Side-chain swaps in an antibody Fv modelled against YabP

The target was the sporulation protein YabP from Anoxybacter fermentans, possibly represented here by a single domain. The site combined a patch of β-strands with a hydrophobic C-terminal helix and the loop leading into it. All structures and binding effects below were computed predictions, and none was measured.

Target sequence: MSSFEHKGENHEFTLTNRKYLSMSGVKEVISYNEHQIHLETVQGSCLVKGNGLNIQHLNLENGKLVVEGEISTIDYNVSGGRGFINRIFK

Starting Fv: VH: EVQLVESGGGLVQPGGSLRLSCAASGFTSRYDVMHWVRQAPGKGLEWVAAIAPKTGNAYYADSVKGRFTISADTSKNTAYLQMNSLRAEDTAVYYCSRLTYFTYMDVWGQGTLVTVSS VL: DIQMTQSPSSLSASVGDRVTITCRASQDIDDYLAWYQQKPGKAPKLLIYSADYLQSGVPSRFSGSRSGTDFTLTISSLQPEDFATYYCQQDYGDSLTFGQGTKVEIK

This is the structural model for those sequences.
């Protein structure tokens, strides 16, 4: 079959004890604070929510991200927001 | 640390034009949304305009639509407000501010005074 | 435009008092609301975003809450540096309207 399937970089994550999030396929950190991290990944936008969030490691050359904190949400439906910020980036 | 510095304020006659600049320094992102907010002497805050440099999309308050144009030059990390057909009620301190996706207007400049008077 | 009605317009309080400021939106704005503090001659400073998240570096005596279209900023124990004017702002609509402000003065 076509060799063009599965040519993209993989996006995977492991969440350990809701305290450590290790993620691959990260293209960019769009914005972050201690409550939310908005990412662009090879599989689309991703929103990580929680408390006391801190980026422990970020290497955009290999697309690796490590977040520590109390993680409550990992959400890929980021464009579903209704606020001004979501509309101005359409 | 991100810092914003406004410039270009001054005295102008009604019907005149003025161009404000907002220069950003420090860490900036093409995902920043740049805003202008004004405050007339002794009055509250009034939002004026916003631009997302990444998309070029811009929004304006009704009070300035058709007279003011917001723009950005990403190569200079600078946002601009072109103000035409100025009126006495446009007299205010003009602040630029940055809005991030989650932290709202977390960085503000010091303001530049625009006075519209005969 | 979405109008933000702030109350009271001003208040007098003593150090140590619990202070509550209310902002009502003219329509549902979900949690798209921020609170700012402004001292004379200075630019505003962000205190609270998304209705109840505390901005980094802001003292924990500040808190925000929401009930429907009513939003509240609370200062649990007023300090001398908290005498200022406070503004709410919505970022739900295409225009980012502010409330008219609440001046907190020393009694």
């Amino acid at each position: 079959m076509s060799s063009f399937e599965h040519k993209g970089e993989n996006h995977e994550f492991t969440l350990t004890n809701r305290k450590y999030l290790s993620m691959s396929g990260v293209k960019e950190v769009i914005s972050y604070n201690e409550h939310q991290i908005h990412l662009e990944t090879v599989q689309g936008s991703c929103l990580v929510k929680g408390n006391g969030l801190n980026i422990q490691h970020l290497n955009l050359e290999n697309g690796k991200l490590v977040v520590e904190g109390e993680i409550s949400t990992i959400d890929y439906n980021v464009s579903g927001g209704r606020g001004f910020i979501n509309r101005i980036f359409k | 640390e991100v810092q914003l510095v406004e410039s270009g304020g001054g005295l102008v006659q009604p019907g005149g034009s003025l161009r404000l600049s907002c220069a950003a320094s420090g860490f900036t992102s093409r995902y920043d949304v740049m805003h202008w907010v004004r405050q007339a002497p002794g009055k509250g805050l009034e939002w004026v305009a916003a631009i997302a440099p990444k998309t070029g999309n811009a929004y304006y308050a009704d009070s300035v639509k058709g007279r003011f144009t917001i723009s950005a030059d990403t190569s200079k990390n600078t946002a601009y407000l072109q103000m035409n057909s100025l009126r006495a009620e446009d007299t205010a301190v003009y602040y630029c501010s940055r809005l991030t996706y989650f932290t709202y207007m977390d960085v503000w400049g010091q303001g530049t005074l625009v006075t519209v008077s005969s | 435009d979405i109008q933000m009605t702030q109350s009271p317009s001003s208040l007098s309080a003593s150090v140590g008092d619990r202070v509550t400021i209310t902002c009502r939106a003219s329509q549902d704005i979900d949690d798209y609301l921020a609170w700012y503090q402004q001292k004379p001659g200075k630019a505003p400073k962000l205190l609270i975003y998304s209705a109840d998240y505390l901005q980094s570096g802001v003292p924990s005596r500040f808190s925000g809450s929401r009930s429907g279209t009513d939003f509240t900023l609370t200062i649990s124990s007023l300090q001398p540096e908290d005498f200022a004017t406070y503004y709410c702002q919505q970022d739900y609509g295409d225009s980012l309207t502010f409330g008219q402000g609440t001046k907190v003065e020393i009694k």

Numbering is sequential along each chain and follows no antibody scheme. Binder residues carry HC (heavy chain) or LC (light chain), and residues without a prefix belong to the target.

In the starting model, HC Val33 and neighbouring heavy-chain residues enclosed the target helix at Phe84, Ile85, Ile88 and Phe89. CDR-H1 and CDR-H3 lay against the strands, while LC Asp30 and LC Asp94 formed salt bridges with Arg82 and Arg87. Each mutant was made from, and compared with, the best design so far, called the parent.

1. The mutant containing HC T55Y/LC Y32D was predicted to bind more loosely than the parent. HC Thr55, in CDR-H2, had hydrogen-bonded to the Ile88 backbone and rested against Phe89, while LC Tyr32, in CDR-L1, had covered Gly83. The mutant could not be placed reliably, so its contacts were unknown. Either added bulk beside the helix or a new charge beside the loop may have contributed. Both swaps were dropped.

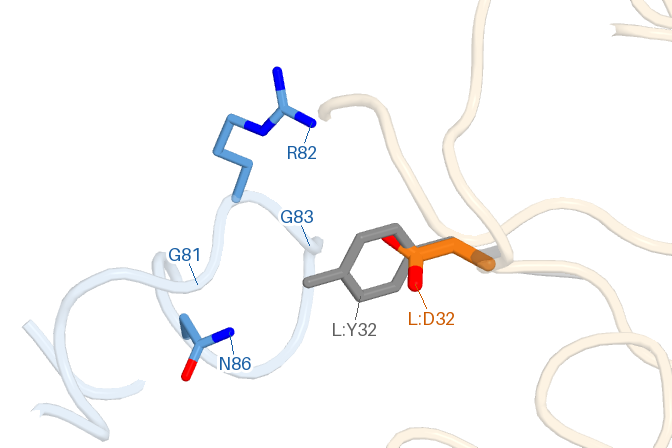
LC Y32D laid onto the parent's pose near target Gly81, Arg82 and Gly83, with the old side chain gray, the new one orange and target residues blue. Here and below, any dashes link polar atoms that lie close in one sampled model; a bond that most other predictions lack is treated as absent in the text.

2. With HC D32T/LC S95Y, the parent was outperformed in predicted binding. Neither old residue had touched the target consistently. HC Thr32, in CDR-H1, now grazed target Tyr32 and Phe89, whereas LC Tyr95, in CDR-L3, still made no steady contact. The pose shifted: HC Arg30 and HC Tyr31 left Glu28, and HC Tyr31 settled against Val29 and Ser31, forming a backbone-to-backbone hydrogen bond with target Tyr32. Removing a charge may have let CDR-H1 approach the strand, although neither swap was isolated. This mutant became the parent.

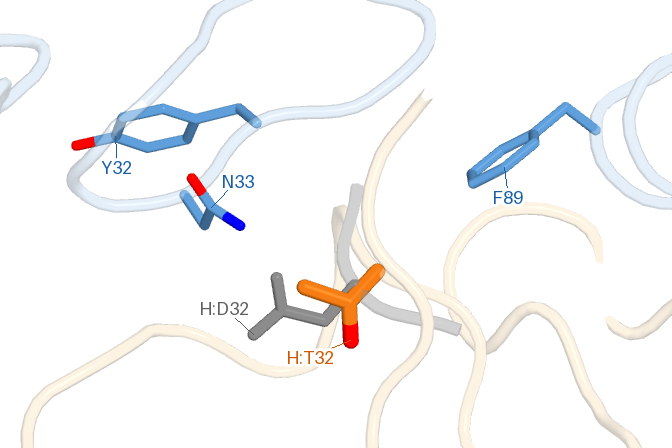
HC D32T near target Tyr32, Asn33 and Phe89, with the old binder laid onto the new pose.

3. When HC T32Q/R98F was applied, predicted binding fell sharply. HC Arg98, at the base of CDR-H3, had lain against Asn33 and formed a salt bridge with Glu34, which phenylalanine cannot do. Glutamine also put a longer side chain where HC Thr32 had only brushed the target. No dependable pose emerged to separate these effects, and the parent was kept.

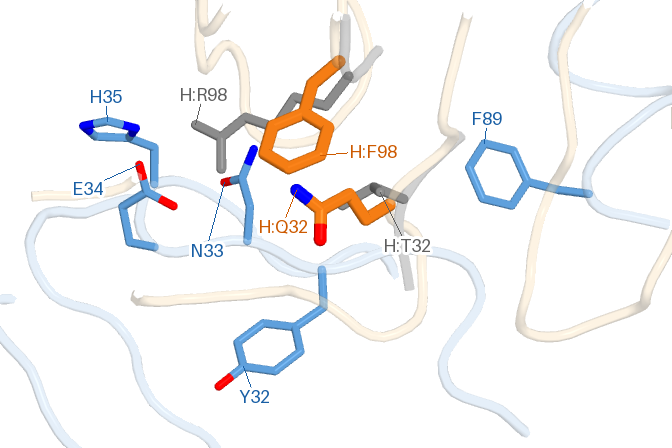
HC T32Q/R98F laid onto the parent's pose near target Tyr32, Asn33, Glu34 and Phe89.

4. Taking on HC F27P/L99G and LC Y32I impaired the binder's modelled engagement. HC Pro27, in CDR-H1, lost the phenylalanine's faint contact with Glu34, and HC Gly99, in CDR-H3, lost the leucine's packing against Ile85. LC Ile32 kept Arg82 but no longer reached Gly81. The pose shifted, restoring the salt bridge from HC Arg30 to Glu28 but breaking the backbone bond between HC Tyr31 and target Tyr32. Proline and glycine may both have altered loop shape. The swaps were discarded.

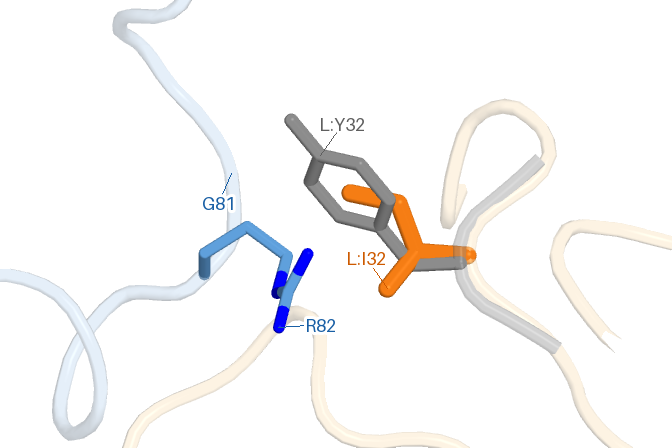
LC Y32I beside target Gly81 and Arg82, with the old binder laid onto the new pose.

5. The sequence containing HC R98S alone was predicted to bind more loosely. Serine is too short and lacks the charge to reproduce the arginine's contacts with Asn33 and Glu34, and the mutant's placement was uncertain. This single swap suggested that the long, positive side chain helped to anchor CDR-H3 at the acidic loop. HC Arg98 was retained.

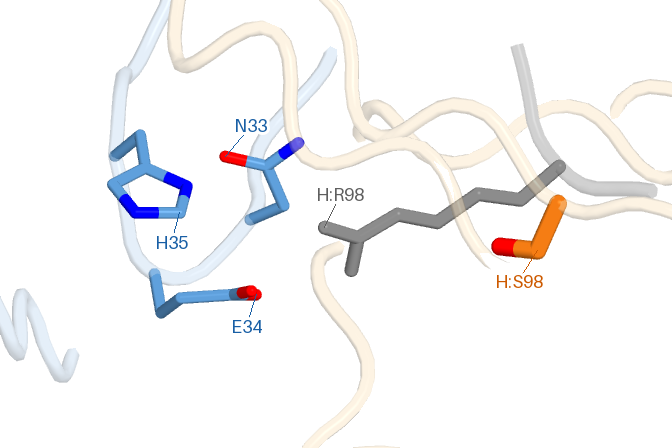
HC R98S laid onto the parent's pose near target Asn33, Glu34 and His35.

6. Against HC N57E/D106T with LC Y32Q, the parent remained by far the better predicted binder. HC Asn57, in CDR-H2, had packed against Ile88 and hydrogen-bonded to its backbone. Glutamate cannot donate such a bond to a carbonyl. HC Asp106, in CDR-H3, had only skimmed Asn33 and His35, and LC Tyr32 had lain over Gly81 and Arg82. Without a trustworthy model of the complex, the loss could not be assigned to one swap.

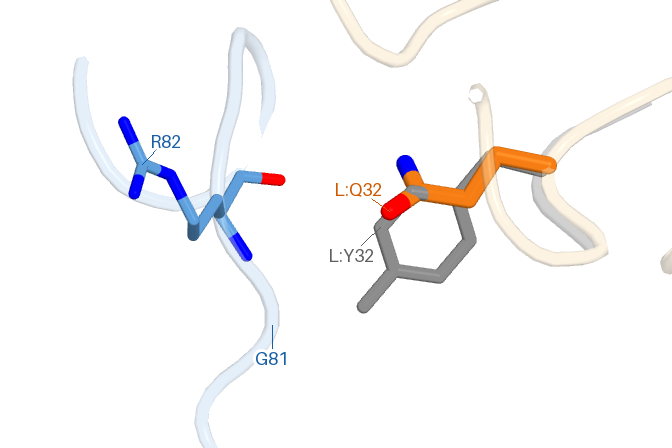
LC Y32Q laid onto the parent's pose beside target Gly81 and Arg82.

7. Applying HC R98Y/T100R sent predicted binding down steeply. Both old CDR-H3 residues had rested against Asn33, with HC Arg98 also pairing with Glu34. The mutant still had an arginine in the loop, two positions along, but its pose was unresolved. The charge may have needed its original position, or arginine may have been too large for the threonine's space. Neither swap was kept.

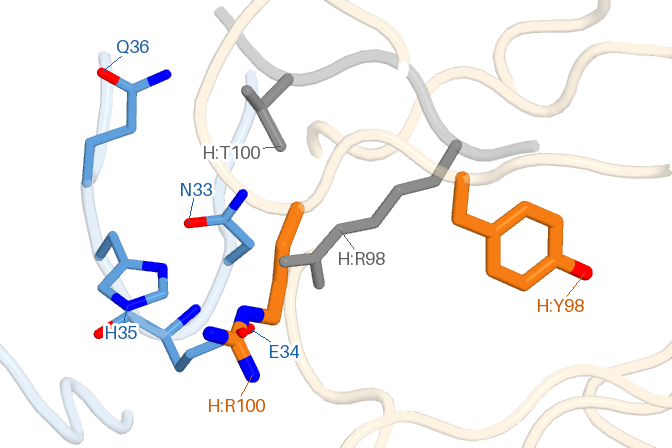
HC R98Y/T100R laid onto the parent's pose near target Asn33, Glu34, His35 and Gln36.

8. With HC Y31N/F102L and LC D91E, engagement was expected to be impaired. HC Tyr31 had spanned target Val29, Ser31 and Tyr32, and HC Phe102, in CDR-H3, had packed against Leu47 and Val78. LC Asp91, in CDR-L3, had made only marginal contact with Phe84 and Ile85. Replacing both rings with smaller groups plausibly reduced the buried surface, but no clear pose was available to confirm this. The parent stood.

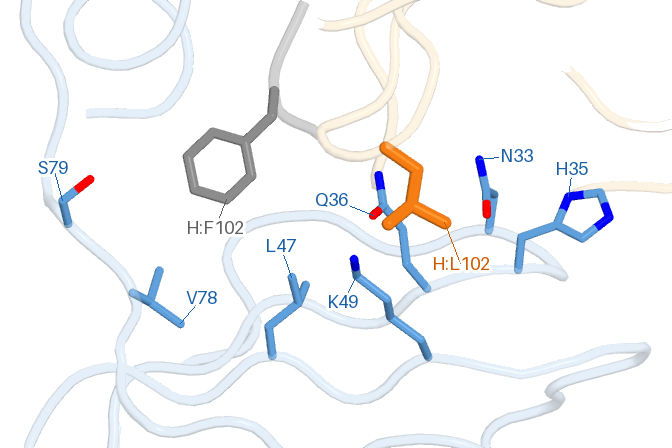
HC F102L laid onto the parent's pose near target Gln36, Leu47 and Val78.

9. The mutant carrying HC F27E/A50S bound more loosely in the prediction and had no well-defined placement. HC Phe27 had scarcely reached Glu34, and glutamate would put a like charge near that residue. HC Ala50, in CDR-H2, had lined the pocket for Phe84, where a hydroxyl might be poorly accommodated. Either swap could have been responsible, and both were rejected.

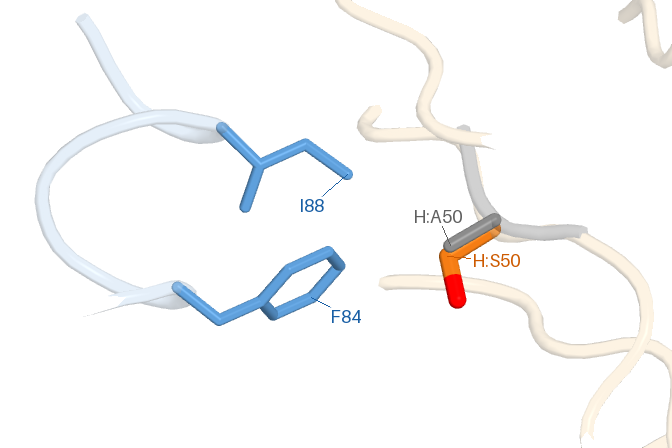
HC A50S laid onto the parent's pose near target Phe84 and Ile88.

10. Compared with HC Y31F/R98W/Y101N, the parent was predicted to be much the stronger binder. Phenylalanine preserved the ring of HC Tyr31, which had lain along the strand. Tryptophan, however, could not supply the salt bridge to Glu34, and asparagine removed the CDR-H3 ring that had rested on His38. The mutant's position was indeterminate. Its decline fitted the other replacements of HC Arg98, without showing what the accompanying swaps did.

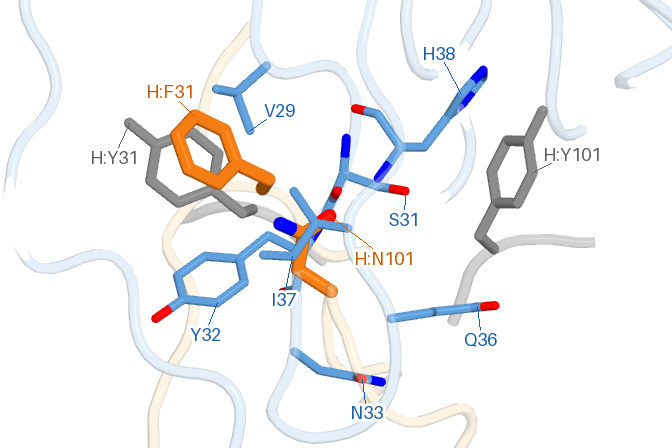
HC Y31F/Y101N laid onto the parent's pose near target Val29, Ser31, Tyr32 and His38.

11. When HC T28N/Y59N/D106K was introduced, computed binding went down. HC Thr28, in CDR-H1, had only brushed target Tyr32, and HC Asp106 had been similarly peripheral. HC Tyr59, in CDR-H2, had covered Phe84 and Ile88. Losing that aromatic wall was one plausible cause and the charge reversal another, but the mutant gave no reliable geometry. The parent was unchanged.

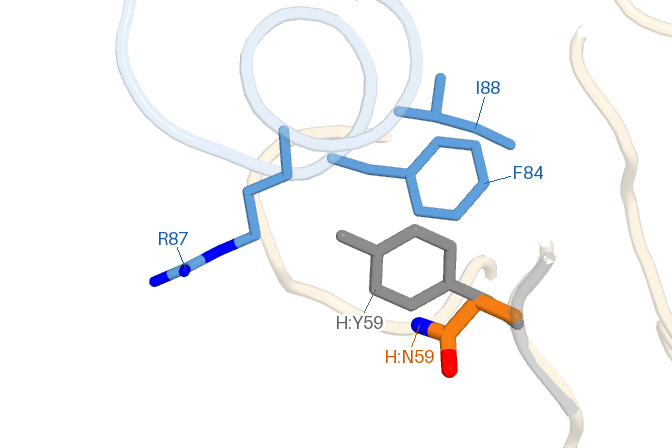
HC Y59N laid onto the parent's pose near target Phe84, Arg87 and Ile88.

12. Once the binder took on HC Y101Q, its predicted engagement was impaired. The tyrosine had packed against His38, and with glutamine the complex could not be modelled with confidence. A long, flexible amide apparently did not replace what the ring had provided, though this said little about side chains of other sizes. The swap was dropped.

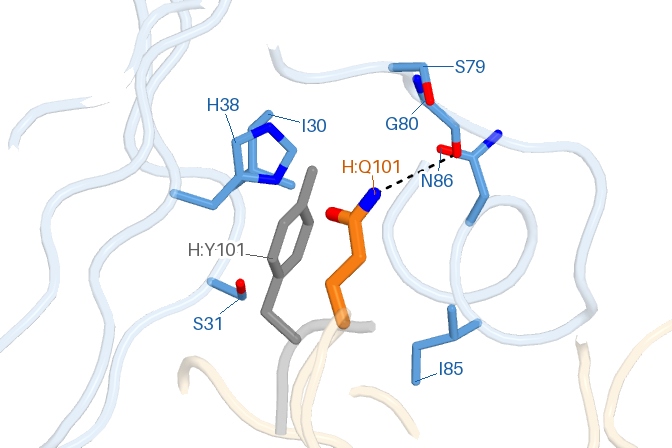
HC Y101Q near target Ser31, His38, Ile85 and Asn86.

13. The sequence containing LC Y32F was predicted to bind about as tightly as the parent. Phenylalanine stayed against Arg82 but lost the contact with Gly81. Nearby, the backbone of LC Asp91 gained a hydrogen bond to that of Phe84, and the LC Gly93 backbone gained one to Arg87. The tyrosine hydroxyl therefore seemed dispensable, but with no advantage the swap was not adopted.

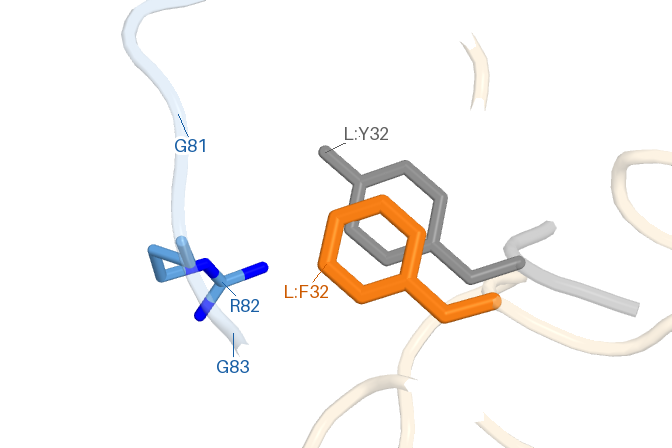
LC Y32F beside target Gly81, Arg82 and Gly83.

14. With LC Y32S, the parent was roughly matched in predicted binding. Serine only just reached Arg82, giving up most of the tyrosine's cover over the loop, while HC Lys54 gained contact with Glu28 elsewhere. Even the ring thus appeared to add little, suggesting that the earlier mutants altered at this position may have suffered from their heavy-chain swaps. The parent was retained.

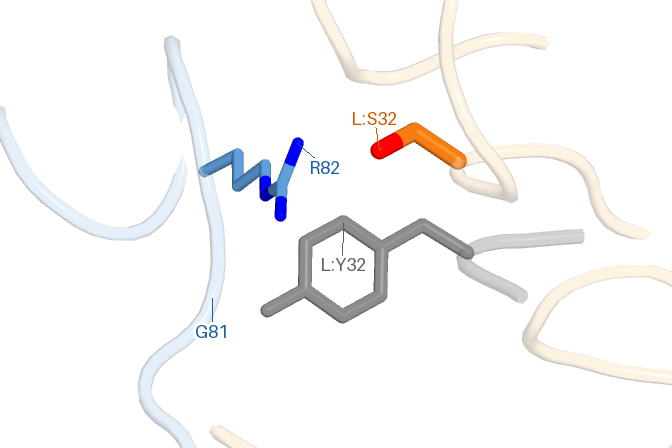
LC Y32S beside target Gly81 and Arg82.

15. When LC D91G was applied, predicted binding went up. The aspartate had lightly touched Phe84 and Ile85, and glycine made no steady contact. Elsewhere, HC Lys54 and HC Tyr59 gained hydrogen bonds to the backbones of Val29 and Arg87, and HC Leu99 packed against Phe84. HC Thr55 lost its bond to Ile88, HC Tyr31 left Ser31, and HC Trp47 left Phe84. The benefit seemed indirect, perhaps from the helix resettling, and the contacts did not fully explain it. This mutant became the parent.

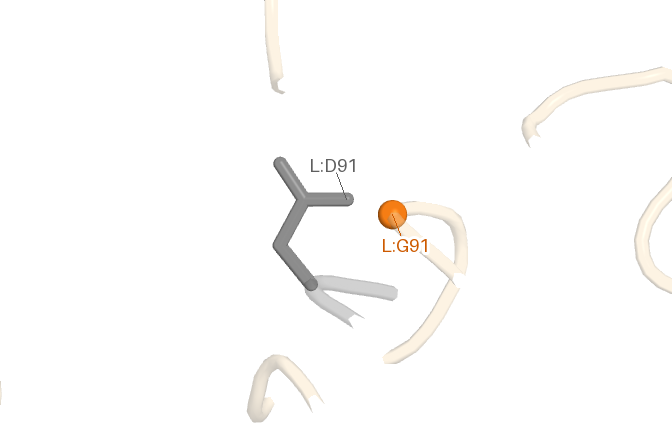
LC D91G, with no target residue close enough to be drawn.

16. On taking HC F27A, the binder was expected to engage the target far less well, and no credible pose was found. The phenylalanine's slight contact with Glu34 could not account for so large a loss. This ring commonly packs into the heavy domain and supports CDR-H1, so its role was probably structural. It was kept.

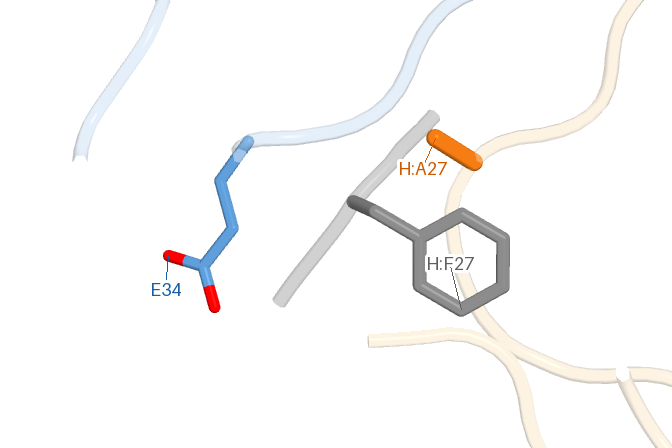
HC F27A near target Glu34.

17. The mutant containing HC L99Q/Y101S and LC G91D was predicted to bind more tightly. HC Tyr101 had rested on Gln36 and Lys49 in this parent. Serine instead hydrogen-bonded to Ser31 through both backbone and side chain, and also bonded to and packed against His38. HC Gln99 lay against Ile85, where leucine had touched Phe84 and Phe89. The restored LC Asp91 formed a backbone-to-backbone bond with Phe84, so glycine was not required there in this setting.

Further gains included HC Val33 against Ile85 and HC Tyr31 against Ser31, while HC Tyr59 left Arg87 and HC Phe102 left Ile85. A short hydroxyl may have let CDR-H3 sit closer to the strands than glutamine had allowed at HC position 101, but no swap was isolated. All three were carried forward.

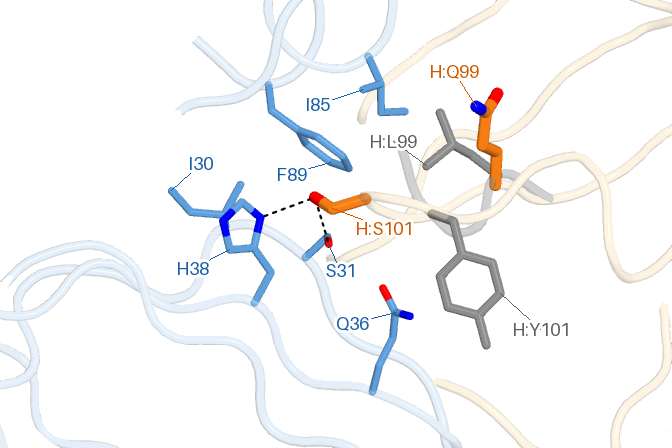
HC L99Q/Y101S near target Ser31, His38, Ile85 and Phe89, with the old binder laid onto the new pose.

18. Against HC F27G, the parent was the better predicted binder by a wide margin. Glycine removed a side chain that had hardly touched Glu34, yet the mutant could not be positioned with any certainty. As with alanine, lost support for CDR-H1 was a likelier cause than lost target contact. The swap was rejected.

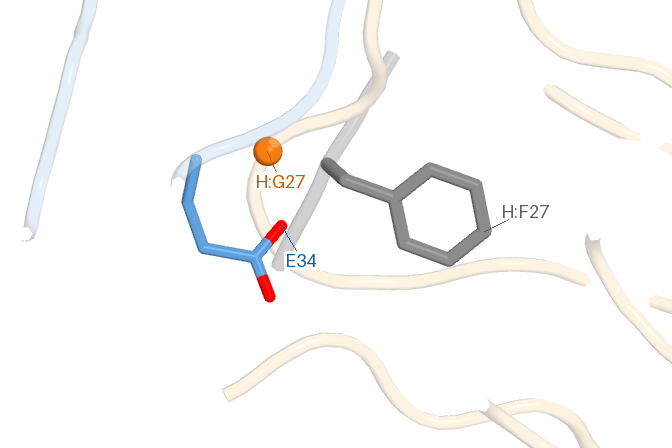
HC F27G laid onto the parent's pose near target Glu34.

The best design overall was mutant 17, which differed from the start by HC D32T/L99Q/Y101S and LC S95Y. It was predicted to bind far better than the starting Fv, with moderate confidence in the modelled interface.

Final Fv: VH: EVQLVESGGGLVQPGGSLRLSCAASGFTSRYTVMHWVRQAPGKGLEWVAAIAPKTGNAYYADSVKGRFTISADTSKNTAYLQMNSLRAEDTAVYYCSRQTSFTYMDVWGQGTLVTVSS VL: DIQMTQSPSSLSASVGDRVTITCRASQDIDDYLAWYQQKPGKAPKLLIYSADYLQSGVPSRFSGSRSGTDFTLTISSLQPEDFATYYCQQDYGDYLTFGQGTKVEIK

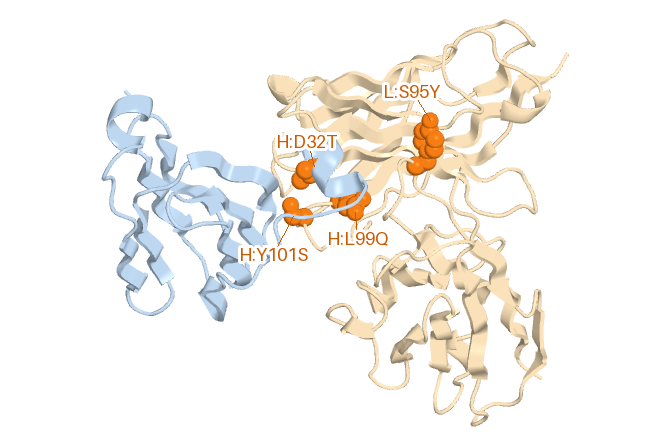
The whole final complex, with the target pale blue, the binder pale orange and side chains that differ from the start as orange spheres.

At the target helix, the predictions favored a pocket of small nonpolar and aromatic side chains. HC Val33, HC His35, HC Trp47, HC Ala50, HC Ala52, HC Tyr59 and LC Leu96 surrounded Phe84, Ile85, Ile88 and Phe89. At its rim, HC Thr55 and HC Asn57 offered short polar groups to the target backbone. These positions were tested only in combination or not at all.

Along the strands, the favored design had HC Tyr31 pairing its backbone with target Tyr32, a neutral HC Thr32 beside it, and small hydroxyls from HC Thr100 and HC Ser101 bonding to Asn33, Ser31 and His38. HC Phe102 supplied a ring against His38 and Leu47. Charges were complementary, with HC Arg98 facing Glu34, HC Lys54 facing Glu28, and LC Asp30 and LC Asp94 facing Arg82 and Arg87. LC position 32 tolerated either an aromatic ring or serine.

The predictions argued most clearly against replacing HC Arg98, placing glutamine at HC position 101, or removing the ring of HC Phe27, which mattered despite its minimal contact with the target.